# A nanobody against the transcriptional regulator YdaS

The target was YdaS, a Cro-superfamily DNA-binding transcriptional regulator from Pseudomonadota.

Target sequence: MRLKEYLDTLPRGERKRLAQKLGVSLSYLCQMASGVAHISPLRSVQIEKATSGVVPRQHTRADWRELWPELSELDSGTPVTQVKEEP

Starting nanobody, numbered sequentially rather than by an antibody scheme: QVQLQESGGGLVQPGGSLRLSCAASGFTVRFMTMGWFRQAPGKEREFVAASISYFGRTNYADSVKGRFTISTDNAKNTVYLQMNSLNSGDTAVYYCAADFLALDISRSPSKYNYWGQGTQVTVSS

The two are predicted to dock like this:
């Protein structure tokens, strides 16, 4: 799941709690989700942990294969074929 | 504000059936981990069933597998527990529970953030 979709699943008030857990403002969290703010490699790992893997680091950065080449060896296909579409 | 409200409990004869409902507000059931737990007097709260509608995942306690079915109606934002072939061991207060979207279902009551008030199910001899 992408970060923007994940934020839309959260109950009211829980976006703010996620922002606090990540050590960022709610505004900055929303900017990262919309693509306005850049997501650093460290932040990508923190988001993955804070979302219990629902938002994997591969879904927050296009260059993940260059940063984490070992992840390509673990998964060369798309094991989760049921990515839910909203449009 | 998150609210879960169970209904459909009551008195039933052994071998009978009941359908429990859990109406949710403050979140979308499709995007949550939804669970049913039960507690008999003097016992710890135990896992019954759970589903993650978004990922199409379900999990049942061994004691209810094949007799109970969890389902969701996303249009009504409601989760159901169909209970068939009831016996005296099924007598308990049944609780609806919810937690954030996850890749796997937890059977632990301590992992669930939101709880209903419970509905009594009594299977008389």
């Amino acid at each position: 799941m992408r970060l923007k979709e994940y934020l839309d699943t959260l109950p009211r008030g829980e976006r703010k709690r996620l922002a606090q857990k990540l050590g960022v403002s709610l505004s900055y969290l929303c900017q990262m989700a919309s693509g306005v703010a850049h997501i650093s490699p460290l932040r990508s790992v923190q988001i993955e942990k804070a979302t219990s893997g629902v938002v994997p680091r591969q879904h927050t950065r296009a260059d993940w294969r260059e940063l984490w080449p070992e992840l390509s060896e673990l998964d060369s296909g798309t094991p989760v074929t049921q990515v839910k579409e909203e449009p | 504000q998150v609210q879960l409200q169970e209904s459909g409990g009551g008195l039933v004869q052994p071998g009978g059936s009941l359908r429990l409902s859990c109406a949710a507000s403050g979140f979308t059931v499709r995007f949550m981990t939804m669970g049913w737990f039960r507690q008999a007097p003097g016992k710890e709260r135990e896992f019954v069933a759970a589903s993650i509608s978004y990922f199409g995942r379900t999990n049942y306690a061994d004691s209810v597998k094949g007799r109970f079915t969890i389902s969701t109606d996303n249009a009504k934002n409601t989760v159901y527990l169909q209970m068939n072939s009831l016996n005296s061991g099924d007598t308990a207060v049944y609780y609806c529970a919810a937690d954030f979207l996850a890749l796997d279902i937890s059977r632990s009551p301590s992992k669930y953030n939101y709880w209903g008030q419970g509905t009594q199910v009594t299977v008389s001899s």

All structures and outcomes were computed rather than measured, with each variant judged by how its predicted complex scored.

## CDR2 and CDR3 near target M1, P11 and V54

The nanobody variant Y54A+Y114W was superior by the score and became the parent sequence. In CDR2, Y54 had rested against target M1, whereas alanine found no lasting partner. In CDR3, Y114 had touched target P11 and hydrogen-bonded to target E14; tryptophan gave up that bond but packed against both residues. Its broader ring may have covered this patch better, although neither swap was tested alone.

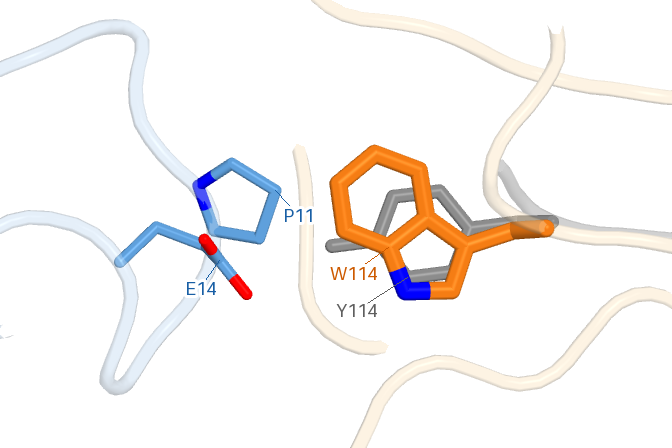
Y114W beside target P11 and E14, with the old side chain in gray, the new one in orange and target residues in blue. These views use one predicted model apiece and draw its polar contacts as dashes; the discussion ignores those that don't recur across predictions.

F55L+L103I had a large negative predicted effect. F55 in CDR2 had grazed target M1 and V54, and L103 in CDR3 had lain against target G53 and V54. The variant could not be placed reliably, so its contacts offered no explanation. Both swaps preserved hydrophobicity, which suggested that shape mattered.

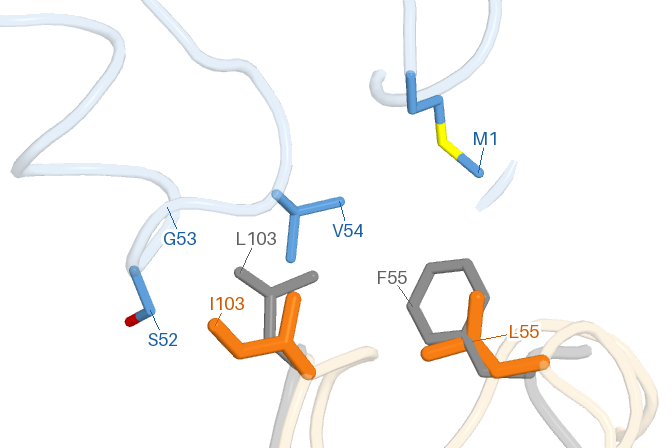
F55L+L103I near target M1, S52, G53 and V54.

## CDR1 at target P11

F27V+M32H was far inferior to the parent sequence. Both CDR1 residues had pressed against target P11, and no trustworthy pose emerged after the swaps. A short valine and a more polar histidine may have made a poorer cover for the proline's nonpolar ring.

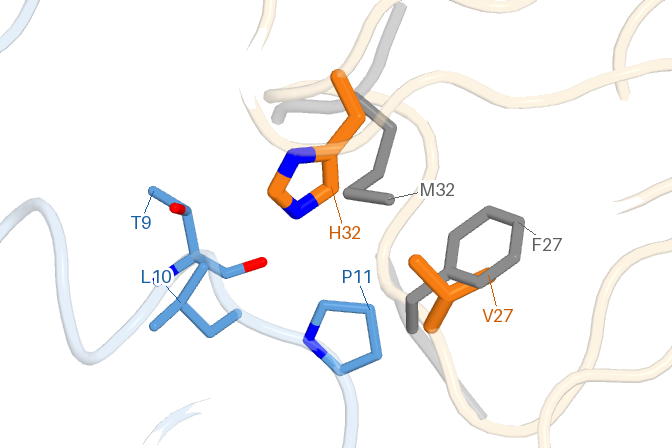
F27V+M32H laid onto the parent's pose, with target T9, L10 and P11.

## CDR3 along the target helix and the S52 loop

For F100W+L103I, the predicted effect was large and positive, and this variant became the parent sequence. Binder F100 had contacted target L10, P11 and E14. Tryptophan left P11 but lay against target L10, E14, R17, L18 and K21, and hydrogen-bonded to E14. An indole offers a wide face for the carbon-rich stems of charged side chains, plus an NH donor, which plausibly suited this helix.

Binder I103 kept the contact with target G53, lost V54 and formed a hydrogen bond between its backbone and that of target S52. Elsewhere, binder F55 settled against target V54, and binder L101 gained a backbone hydrogen bond to target Y6. The gain belonged to the pair of swaps, including the L103I that had fared badly alongside F55L.

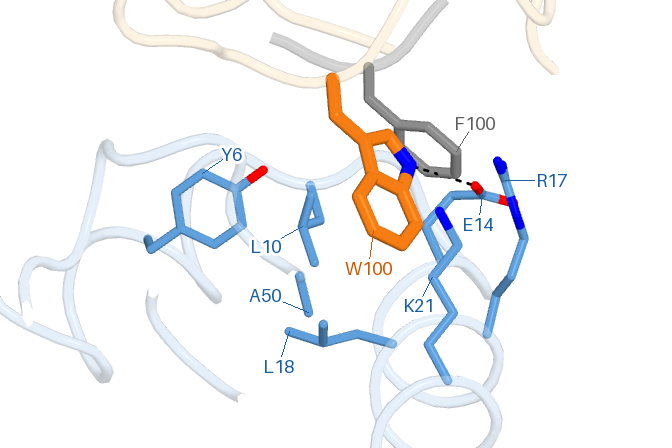
F100W among target Y6, L10, E14, R17, L18 and K21.

F55L+I103P scored as far inferior. The parent's F55 contact with target V54 and I103 bond to target S52 could not be followed into the variant, whose placement was uncertain. Proline lacks a backbone NH and restricts the chain, so it may have disturbed the backbone pairing, though F55L could also have been responsible.

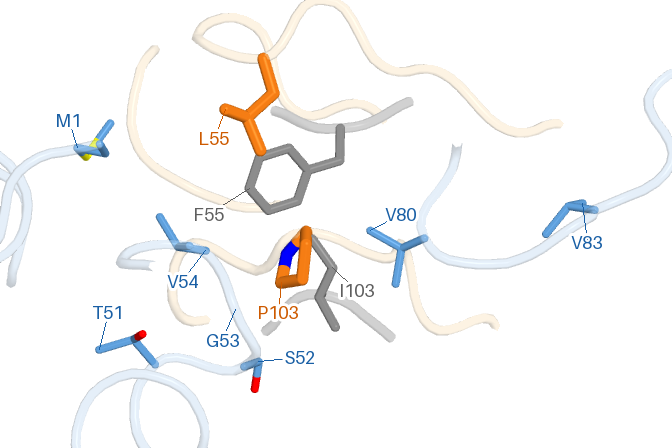
F55L+I103P near target M1, S52, G53 and V54.

## Aromatic side chains around target P11 and E14

G26D+W114S had a strongly negative predicted effect. G26 in CDR1 had only brushed target P11 and R12, while binder W114 had covered target P11 and E14. The variant gave no dependable pose. Serine could hardly replace the indole's surface, and aspartate may have constrained a loop that relied on glycine.

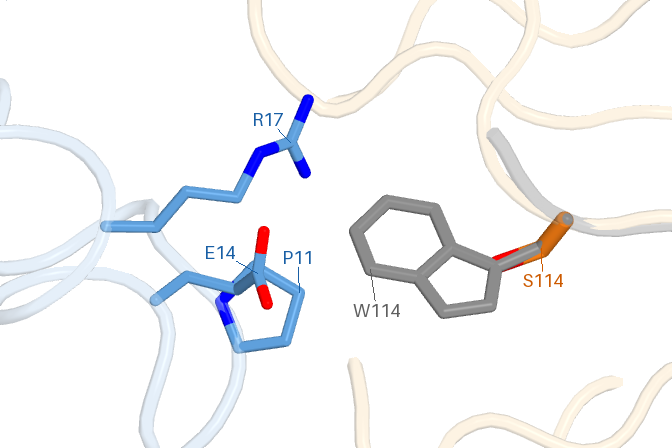
W114S overlaid on the parent's pose beside target P11, E14 and R17.

W100F+W114Y, which restored two starting residues, was much inferior by the score. The two tryptophans had together spanned target residues from L10 to K21, and with smaller rings the nanobody's position became unclear. Aromatic character alone was apparently insufficient in this background.

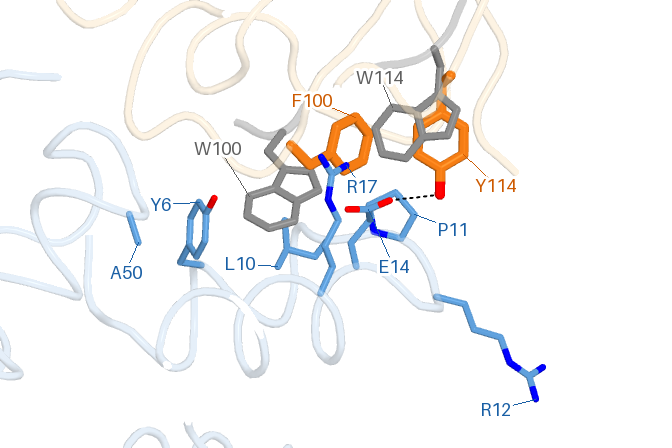
W100F+W114Y near target L10, P11, E14 and R17.

## The loops facing the target's N-terminal stretch

The predicted effect of L101T+A102F was sharply negative. In CDR3, L101 had nestled against target M1 and V54 and bonded through its backbone to target Y6, while A102 had skimmed target S52 and V54. No reliable complex was predicted. Threonine may have offered too little nonpolar surface, or phenylalanine too much bulk.

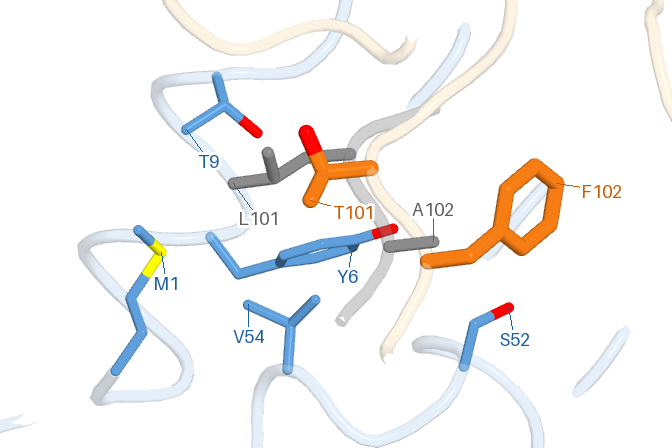
L101T+A102F superimposed on the parent's pose, with target M1, Y6, S52 and V54.

M32Y+G56N also proved far inferior by the score. Binder M32 had leaned on target P11, whereas G56 in CDR2 had no persistent target contact. With the new pose unresolved, the cause stayed open: a rigid ring might have crowded the proline, or losing glycine might have reshaped CDR2.

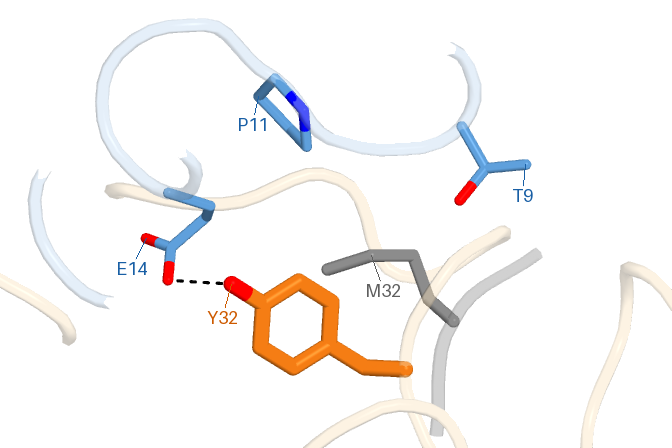
M32Y beside target T9, P11 and E14.

F31Y+L101I produced a large negative predicted effect. Binder F31 had rested on target T9, and binder L101 on target M1 and V54, but the variant's contacts could not be assigned. These swaps merely added a hydroxyl and moved a branch toward the backbone, suggesting a close fit at one or both sites.

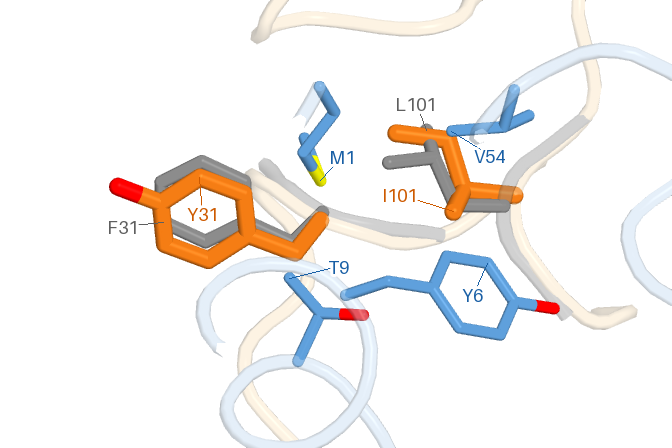
F31Y+L101I near target M1, Y6, T9 and V54.

## Binder position 100 and the target helix

F55Y+W100L was far inferior to the parent sequence. Leucine reached only target L10 and P11, losing tryptophan's helix contacts and its bond to target E14. Tyrosine just grazed target M1 and V54, where F55 had packed against V54. The binder's backbone bonds to target Y6 and S52 also vanished, as did the I103 contact with target G53, so the effect spread beyond the swapped residues.

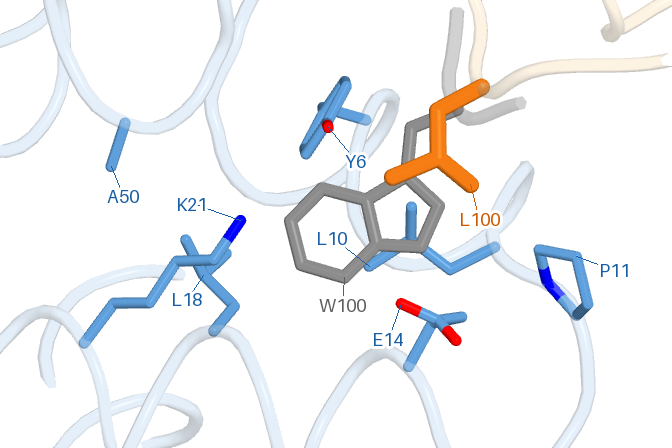
W100L with target L10, P11, E14, L18 and K21.

For W100F+N113Q, the predicted effect was again strongly negative. Phenylalanine returned to target L10, P11 and E14 without a hydrogen bond. In CDR3, N113 had lightly touched target E14 and R17, and glutamine held no steady contact. Binder F55 lost its packing on target V54, and both backbone bonds disappeared again. Their loss in two different variants suggested that W100 helped seat the rest of CDR3, although each carried a second swap.

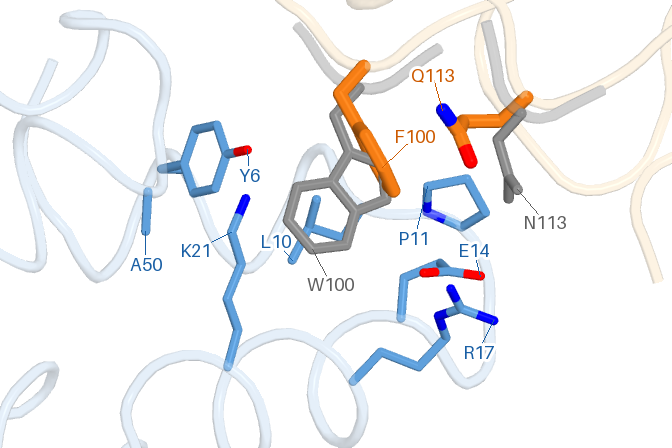
W100F+N113Q near target L10, P11, E14, R17 and K21.

## The nonpolar patch around target V54

F55Q+L101Y was much inferior by the score. Both original side chains had met target V54, with L101 also touching target M1, and the variant had no convincing placement. A polar amide and a bulky phenol probably matched this greasy patch less well.

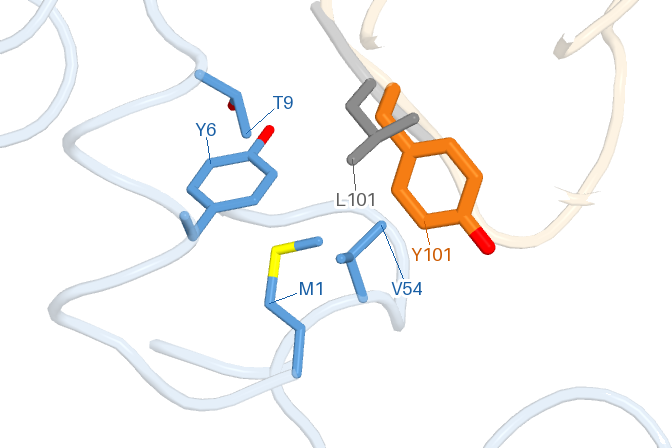
L101Y laid onto the parent's pose near target M1, Y6, T9 and V54.

A large negative predicted effect also followed G56S+L101I. Binder G56 had lacked a stable partner, while L101 had engaged target M1, Y6 and V54; the new arrangement was uncertain. This second loss involving L101I hinted that leucine's shape mattered, but both variants lacking G56 had fared badly too.

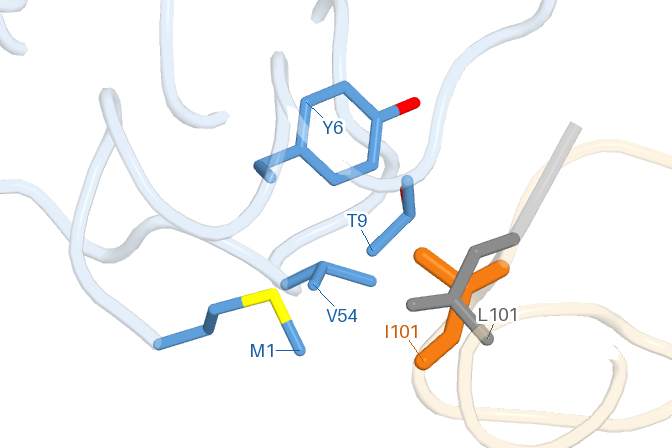
L101I beside target M1, Y6, T9 and V54.

F55N+I103T scored as far inferior. Binder F55 and I103 had together contacted target S52, G53 and V54, and their replacements yielded no credible pose. Threonine can still form backbone hydrogen bonds, so reduced nonpolar surface at either position was a plausible cause.

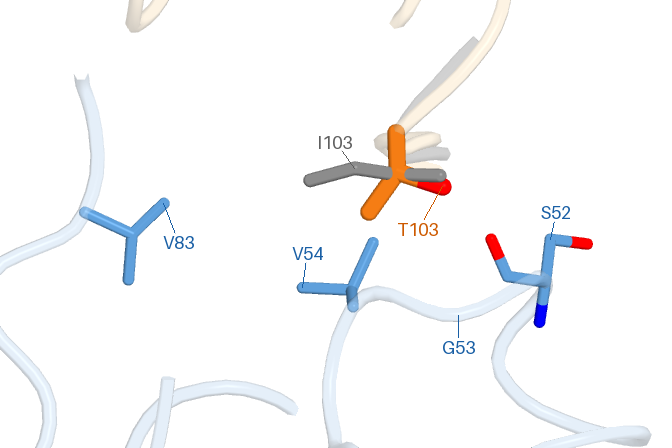
I103T next to target S52, G53 and V54.

The predicted effect of F31A+F55Y was heavily negative. The two phenylalanines had lain against target T9 and V54, respectively, and the variant could not be positioned with confidence. Removing one ring may have cost packing, while the hydroxyl on the other may have been awkward beside valine.

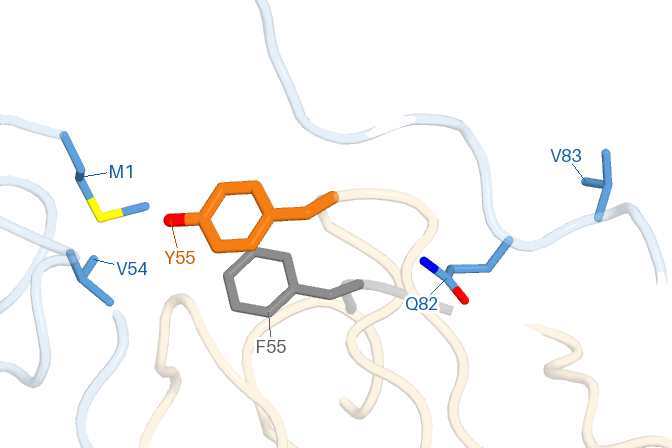
F55Y near target M1 and V54.

## The whole interface

The best design carried Y54A+F100W+L103I+Y114W. It was far superior to the starting nanobody by the score, and its interface was predicted with moderate confidence.

Final sequence: QVQLQESGGGLVQPGGSLRLSCAASGFTVRFMTMGWFRQAPGKEREFVAASISAFGRTNYADSVKGRFTISTDNAKNTVYLQMNSLNSGDTAVYYCAADWLAIDISRSPSKYNWWGQGTQVTVSS

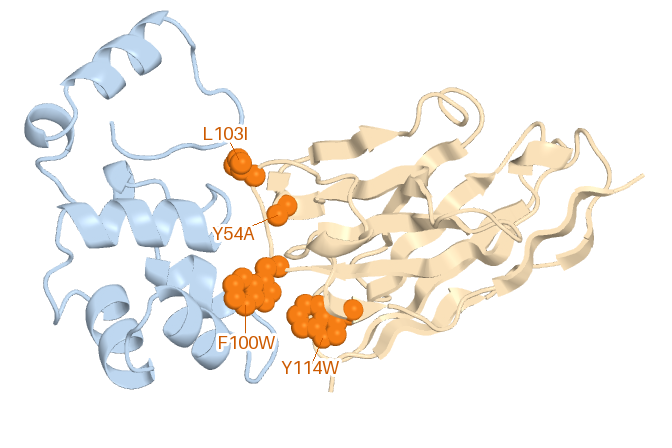
The final complex, with the target in pale blue, the binder in pale orange and side chains that differ from the start as orange spheres.

The predictions favored a binder led by CDR3, with tryptophan at 100 along the target helix and another at 114 over target P11 and E14. They favored leucine at 101 and phenylalanine at 55 against target V54, together with backbone hydrogen bonds from binder L101 and I103 to target Y6 and S52. Nonpolar binder residues completed the surface, with V2, F27 and M32 around target P11 and F31 on target T9.

The predictions disfavored variants that shrank either tryptophan, made the nonpolar contacts more polar, put proline at 103 or replaced binder G26 or G56. Even variants with conservative swaps at 55 and 101 fared poorly. Because every swap came with a partner, these preferences remain inferences about individual positions.